# Minibinder variants against a Saitozyma cupin

The target is a cupin type-1 domain-containing protein from Saitozyma.

Target sequence: MTGPVPYPHPLLSAEEIEAALVERKHPINSFASRTETCMSDMVGMRGFGVHFVRLKPGDESTQIHYHLQNSEWIYILRGTANLQLLDCTTTPPGPGVDTFTSLSPDAIEHVPVKQGDFVGFQAGPMAGRYAHSMKAGIEGLEYLMGGDRGEVDVCCYPT

Starting minibinder: MGFIIEVRIKVDPDKDDEVALRVFRKVLKAFGSKLPVKSSKFYYEEPKRDGRVEFKFMMEFDNGHVTARLRKILLELLEELLKLAAEQ

Backbone model:
Amino acid sequence: MTGPVPYPHPLLSAEEIEAALVERKHPINSFASRTETCMSDMVGMRGFGVHFVRLKPGDESTQIHYHLQNSEWIYILRGTANLQLLDCTTTPPGPGVDTFTSLSPDAIEHVPVKQGDFVGFQAGPMAGRYAHSMKAGIEGLEYLMGGDRGEVDVCCYPT
Amino acid sequence: MGFIIEVRIKVDPDKDDEVALRVFRKVLKAFGSKLPVKSSKFYYEEPKRDGRVEFKFMMEFDNGHVTARLRKILLELLEELLKLAAEQ
């Protein structure tokens, strides 16, 4: 920060976070609905994002995806979820080269996650090894999500 | 079924049309006749706190190639977009 931009007060109370939560739906996945706010924006942070996120039981966090530039992390605050992982780096079969034309639900790895768990996704050329999303368990899910906010990113969605 | 690519680049509001056109040209050069494109769309998100807007370009591929070739194309595109961002 080199300019004269004012710094807002750095503290967000739990009450301020709760009041700022809004429901958002994913533009690609109609089953992905989450109630969230970007706390880092609220306190004037740049280059870095931190969100508080709440999922209703059974809701998905996003569309399965990976990033080439912006790394992501998740820390589970409450509840349980099924972490969904897909390896997009495998060679597709046959002519027409498309790993997703024969994709079945069984290709997705399912990993249970719970309160206190950390998940990190390193961006880069092989980030497609762990394309990811989460589906909230029967108690719902609350988590922090954060990562880089670079000048450019490429986000990849197998569909 | 397919594969969707979403390019994201932060843009100064007074340069948004120029950058959008340059991004579009770079995406076409990177993918053009190399991969079958099913659809594409452009959009901007609301201004961020720093006064910048985020330009987004989505491209959907019919039976897209998720291979070493696709990864190479995407990395070259990312490099070109980083150069474009640095020019702002």
């Amino acid at each position: 920060m080199t300019g004269p931009v004012p710094y807002p007060h750095p503290l967000l109370s739990a009450e301020e976070i709760e009041a700022a939560l809004v429901e958002r739906k994913h533009p690609i996945n109609s089953f992905a609905s989450r109630t969230e706010t970007c706390m880092s924006d609220m306190v004037g942070m740049r280059g870095f994002g931190v969100h508080f996120v709440r999922l209703k039981p059974g809701d998905e966090s996003t569309q399965i995806h990976y990033h080439l530039q912006n790394s992501e992390w998740i820390y589970i605050l409450r509840g349980t979820a099924n972490l969904q992982l897909l390896d997009c780096t495998t060679t597709p079969p046959g002519p027409g080269v498309d790993t997703f034309t024969s994709l079945s639900p069984d290709a997705i790895e399912h990993v249970p996650v719970k309160q206190g768990d950390f998940v990190g996704f390193q961006a880069g050329p092989m980030a497609g090894r762990y394309a990811h999303s989460m589906k909230a368990g029967i108690e719902g899910l609350e988590y922090l999500m954060g990562g880089d906010r670079g000048e450019v990113d490429v986000c990849c969605y197998p569909t | 079924m397919g594969f969707i690519i979403e390019v994201r680049i932060k843009v100064d509001p007074d340069k948004d049309d120029e950058v959008a056109l340059r991004v579009f040209r770079k995406v076409l050069k990177a993918f053009g006749s190399k991969l079958p494109v099913k659809s594409s769309k452009f959009y901007y998100e609301e201004p961020k706190r720093d006064g910048r807007v985020e330009f987004k370009f989505m491209m959907e591929f019919d039976n897209g190639h998720v291979t070493a070739r696709l990864r190479k194309i995407l990395l070259e595109l990312l490099e070109e977009l980083l150069k474009l961002a640095a020019e702002q």

Every structure and effect described here is computed, and none has experimental confirmation.

## F3Y and L74M

With F3Y and L74M, predicted binding holds steady. Tyr3, on the binder's first strand, rests against target Pro158 as phenylalanine does. Met74, in the second helix, firms up a marginal contact with target Cys156, while binder Ile5 loses that partner, so the changes may offset each other. The starting design remains the template, the best design so far.

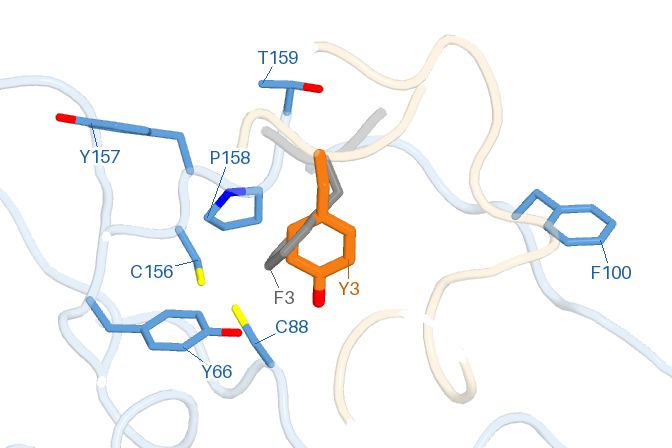
F3Y near target Cys156, Tyr157 and Pro158, with the old side chain gray, the new one orange and target residues blue. These views use one predicted model apiece and draw its polar contacts as dashes; the text follows the consensus of the predictions, so the two can differ.

## I9M and T67V

I9M and T67V bring a predicted gain in complex formation. Met9, on the first strand, keeps isoleucine's hydrophobic contact with target Val152, while loop residue Val67 has no lasting partner on the target. Elsewhere, binder Glu6 gains a hydrogen bond to target Tyr157, and binder Met1 reaches target Ile28 and Gln63. Neither mutation's own contacts explain the gain. Both enter the template.

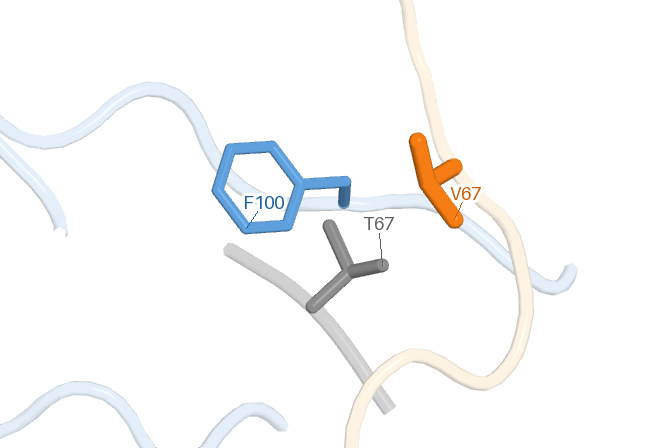
T67V near target Phe100, with the old binder overlaid on the new pose.

## M1N and K10I

Predicted affinity after M1N and K10I is essentially unchanged. Asn1 gives up the terminal methionine's packing against target Ile28, Gln63 and Thr159. Ile10 loses lysine's hydrogen bond to the target Arg149 backbone but retains backbone pairing and packing with target Glu151. Main-chain hydrogen bonds need no particular side chain, which may explain the tolerance. The template stays.

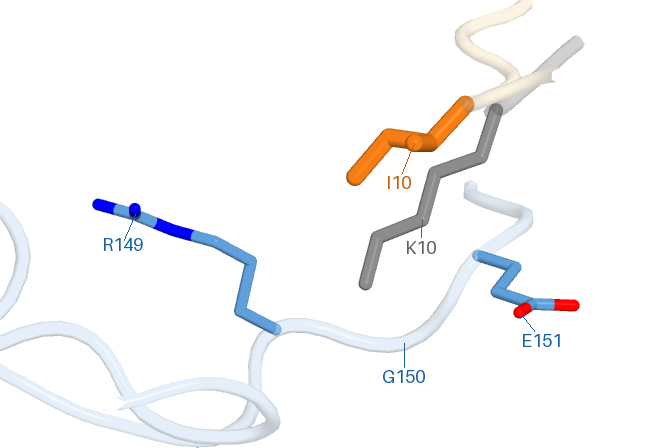
K10I beside target Arg149, Gly150 and Glu151.

## Y43V and L82D

The Y43V and L82D variant is predicted to engage the target less strongly than the template. Tyr43, on the binder's second strand, only grazes target Pro27, and valine loses that contact. In the second helix, Asp82 forfeits leucine's contact with target Val152, and the binder repositions. A carboxylate plausibly suits this nonpolar spot poorly, although neither mutation is tested alone. Both are dropped.

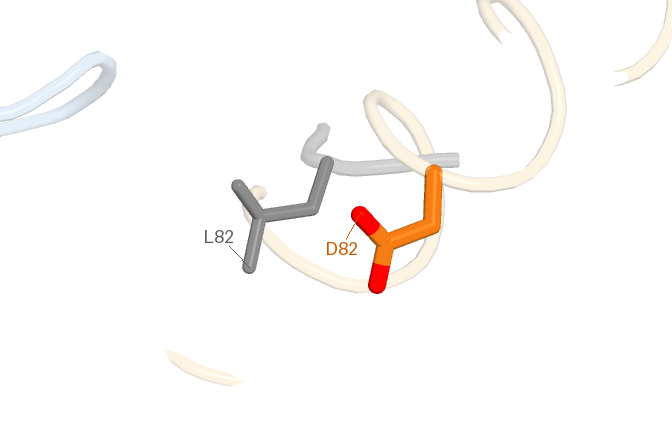
L82D, with the old binder overlaid on the new pose and no target residue near enough to draw.

## A68D and A85L

A68D and A85L probably lower affinity, according to the prediction. Binder loop residue Ala68 lies against target Asp98, whereas Asp68 does not, perhaps because the like charges repel. Helical Leu85 makes firmer contact with target Glu151 than alanine does, but binder Lys10 loses its bond to the target Arg149 backbone. The template is retained.

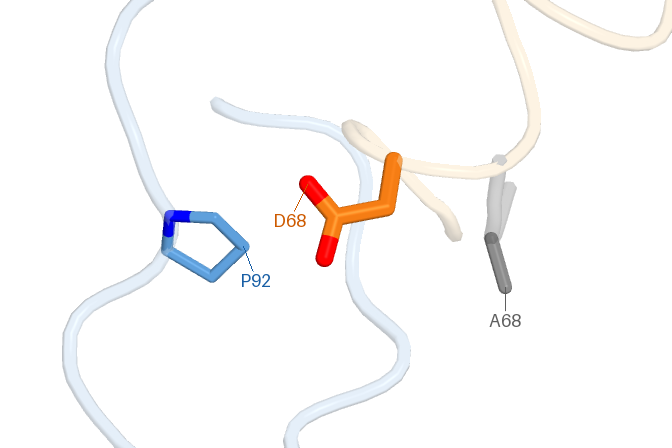
A68D near target Pro92, with the old binder overlaid on the new pose.

## I5Q and L75R

Relative to the template, I5Q and L75R seem to disfavor the modelled complex. Gln5 still meets target Cys156, but places a polar amide at a hydrophobic strand position. Helical Arg75 loses leucine's contact with target Pro125, and the binder settles differently. Either change could be responsible, and neither is kept.

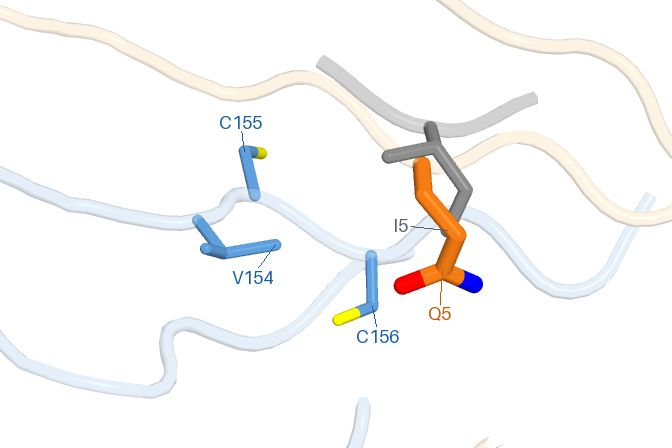
I5Q beside target Val154, Cys155 and Cys156.

## I4T and V66A

For I4T and V66A, predicted binding stays level. Thr4 preserves isoleucine's contacts with target Ile28 and Tyr157, including the backbone pairing with Tyr157. Both side chains are β-branched and suit a strand, which may explain this. The smaller Ala66, in a binder loop, keeps target Thr99 but loses Phe100. The template is unchanged.

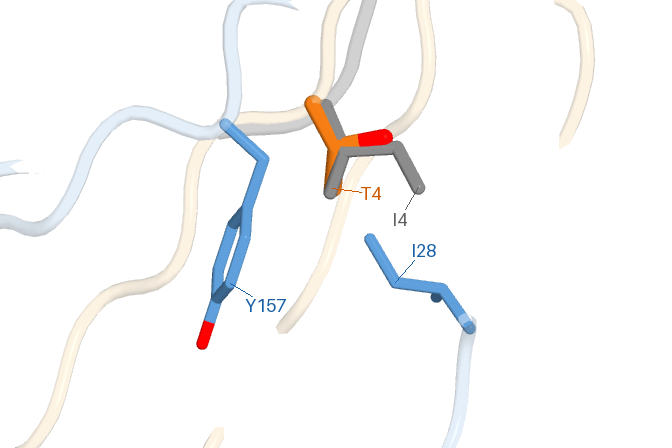
I4T beside target Ile28 and Tyr157.

## M9W and L78N

M9W and L78N produce a predicted loss in complex formation. Trp9 still contacts target Val152, though with a bulkier, stiffer side chain. Helical Leu78 lies against target Leu68, Gln69 and Val154, whereas Asn78 merely brushes Gln69. The binder moves, plausibly because a short amide cannot cover this largely nonpolar patch or because the indole needs more room. The variant is discarded.

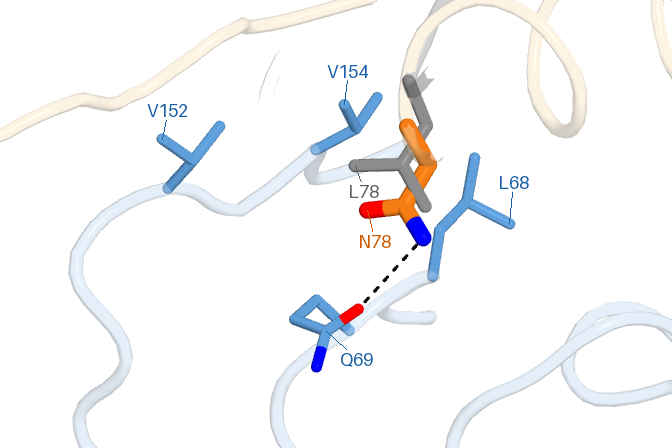
L78N with target Leu68, Gln69, Val152 and Val154.

## E6Y and L81N

Predicted affinity after E6Y and L81N is sharply reduced. Tyr6 keeps the strand's backbone pairing with target Cys155 and adds contact with target Ile28, but loses glutamate's hydrogen bond to target Tyr157. Helical Asn81 abandons leucine's contact with target Val152, and the binding geometry changes. Weakening the strand and helix together may explain the size of the drop. Neither mutation is carried forward.

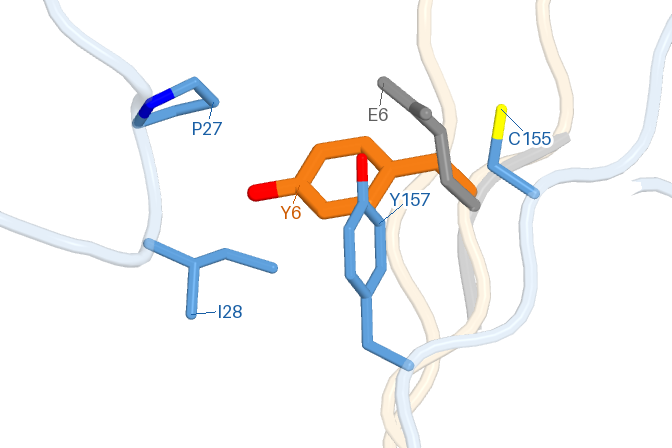
E6Y with target Pro27, Ile28, Cys155 and Tyr157.

## M9Y and N63M

The M9Y and N63M variant is expected to bind less strongly than the template. Tyr9 maintains contact with target Val152, loop residue Met63 gains only a glancing contact with target Phe100, and binder Glu6 loses its hydrogen bond to target Tyr157. Both aromatic replacements at position 9 accompany losses, suggesting a preference for an aliphatic chain, though each has a partner mutation. The template stands.

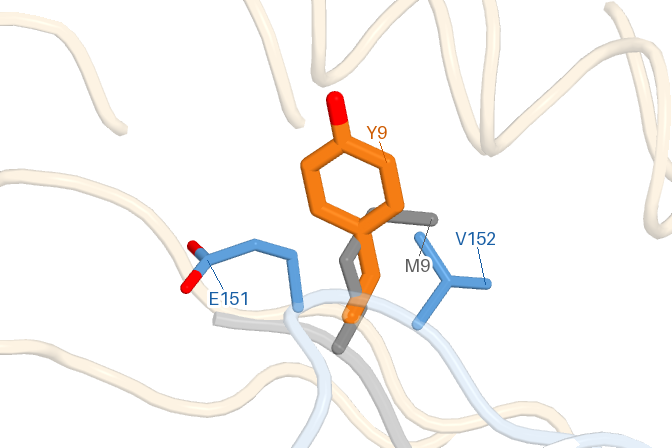
M9Y beside target Glu151 and Val152.

## N63F and L78R

N63F and L78R probably weaken the computed interaction. Phe63 only skims target Thr99 and Phe100. Arg78 retains contact with target Leu68 and Gln69 and hydrogen-bonds to the Leu68 backbone, but loses target Val154. Asparagine also loses that contact, so hydrophobic coverage may matter more here than an added polar bond. Both mutations are set aside.

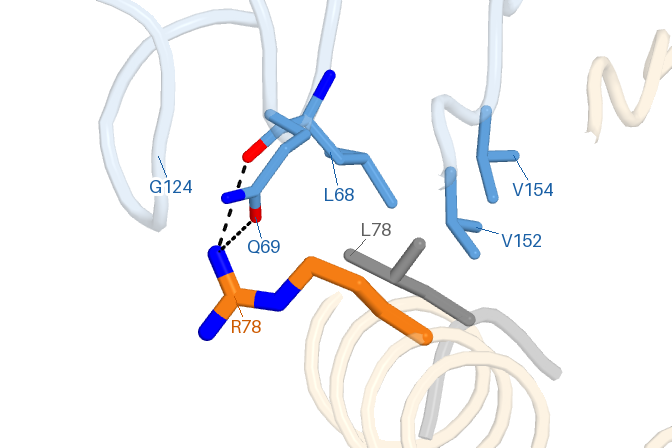
L78R with target Leu68, Gln69, Val152 and Val154.

## K10S and L81V

Compared with the template, K10S and L81V appear to disfavor binding in the prediction. Ser10 keeps its pairing with target Glu151 but loses the bond to target Arg149. Val81 still reaches target Val152, yet the binder shifts. Ile10 loses the same bond without an overall penalty, so serine's small size or the shorter, less helix-friendly valine is a likelier cause. The template is kept.

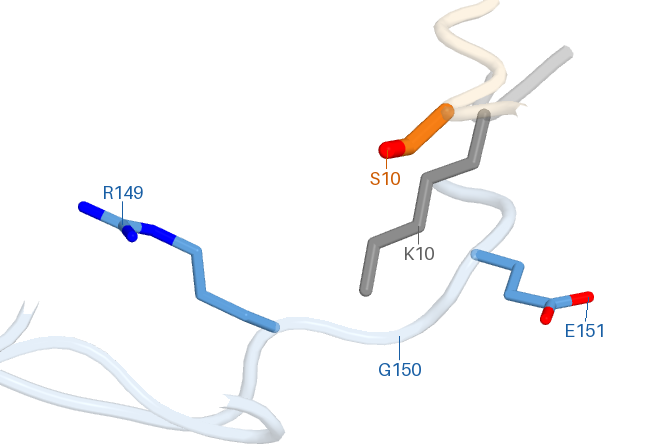
K10S beside target Arg149, Gly150 and Glu151.

## R49M and L75K

With R49M and L75K, predicted binding is about the same. Loop residue Met49 retains arginine's contact with target Gly44 but not with Pro8. Lys75 loses target Pro125, as Arg75 does. That contact therefore seems dispensable, which casts some suspicion on Gln5 in the earlier I5Q and L75R variant. The template does not change.

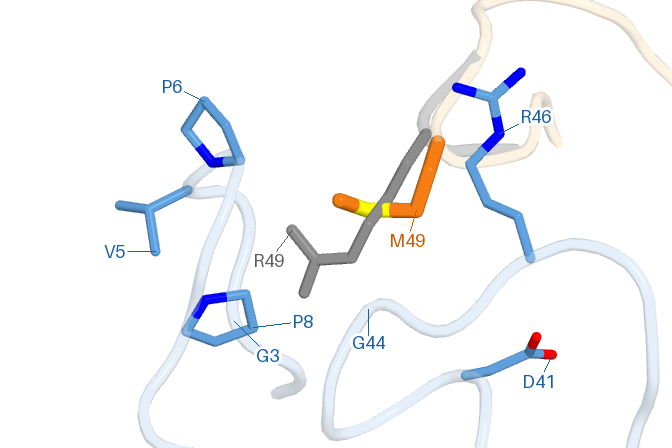
R49M with target Pro8, Asp41, Gly44 and Arg46.

## L70I and L75M

L70I and L75M make no clear difference to predicted complex formation. In the second helix, Ile70 loses leucine's contact with target Phe100, while the flexible Met75 keeps target Pro125 and also reaches Leu68. Binder Leu78 loses target Val154, so that loss alone need not be costly. These hydrophobic exchanges may balance out, and neither is adopted.

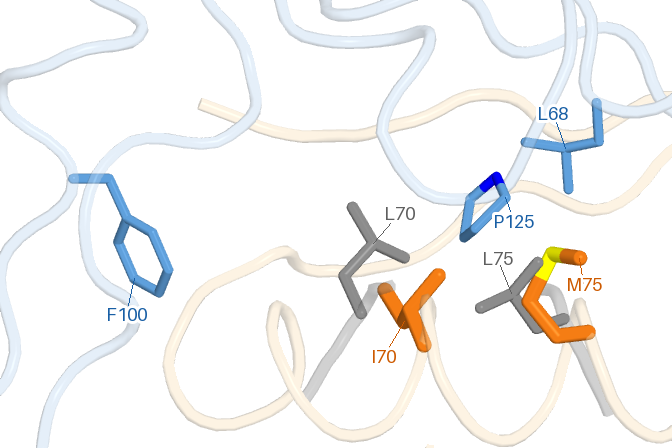
L75M and L70I with target Leu68, Phe100 and Pro125.

## P47I and R49N

Predicted affinity after P47I and R49N is improved. Position 47, on the binder's second strand, has no persistent target contact as either residue. Where Arg49 lies against target Pro8 and Gly44, Asn49 hydrogen-bonds to the backbones of target Asp41 and Met45, contacts Gly44 and Arg46, and bonds to Arg46 through its own backbone. A compact amide seems well matched to this loop's exposed peptide groups, although replacing proline may also help by freeing the binder's backbone. Both mutations join the template.

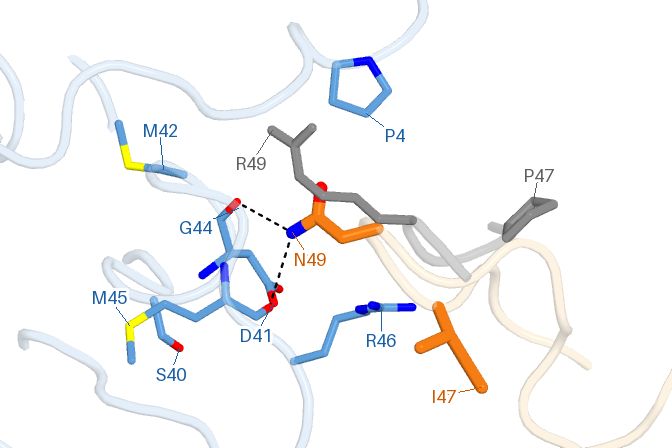
R49N and P47I with target Asp41, Gly44, Met45 and Arg46.

## F3Y and D50S

The F3Y and D50S variant is predicted to engage the target about as strongly as the template. Tyr3 keeps target Pro158, trades Phe100 for Cys156, and forms hydrogen bonds with target Tyr66 and Thr159. Loop residue Ser50 loses aspartate's faint contact with target Arg46. The new bonds bring no evident net benefit, and the template is retained.

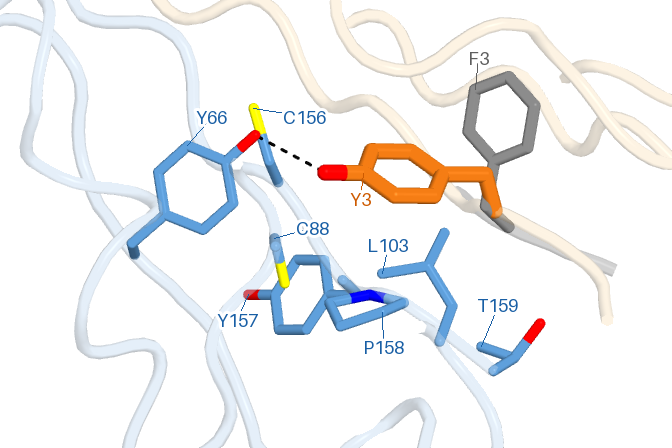
F3Y with target Tyr66, Cys156, Pro158 and Thr159.

## The final design and the target's preferences

The best design carries I9M, T67V, P47I and R49N. It is predicted to bind better than the starting design, with a confidently modelled interface.

Final sequence: MGFIIEVRMKVDPDKDDEVALRVFRKVLKAFGSKLPVKSSKFYYEEIKNDGRVEFKFMMEFDNGHVVARLRKILLELLEELLKLAAEQ

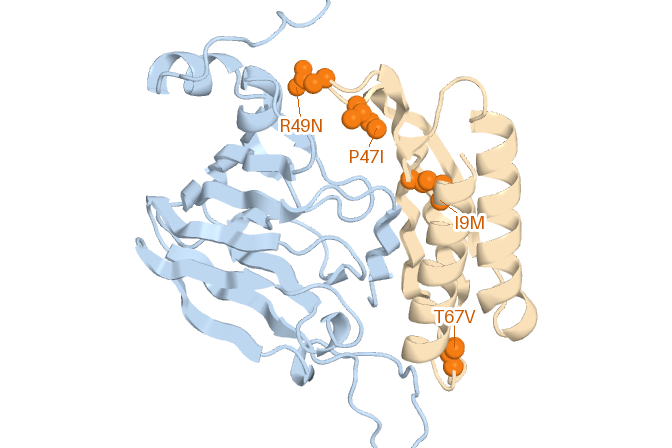
The final complex, with the target pale blue, the binder pale orange and side chains that differ from the start as orange spheres.

The predictions favor a binder strand that pairs through positions 4, 6, 8 and 10 with target Tyr157, Cys155, Asp153 and Glu151. Along it, they favor glutamate at 6 for target Tyr157, an aliphatic side chain at 9 for target Val152, and probably a hydrophobic one at 5 for target Cys156. Position 3 accepts phenylalanine or tyrosine, position 4 isoleucine or threonine, and position 10 lysine or isoleucine.

In the second helix, the predictions favor leucines at 78, 81 and 82 to cover target Leu68, Val154 and Val152, while position 75 is more permissive. At binder loop position 49, they favor asparagine, which bonds to the target backbone at Asp41 and Met45.

The changes to avoid, all inferred from paired mutations, are polar or charged residues at those three leucines, valine at 81, serine at 10, aromatic rings at 6 or 9, and an acidic residue at 68 near target Asp98.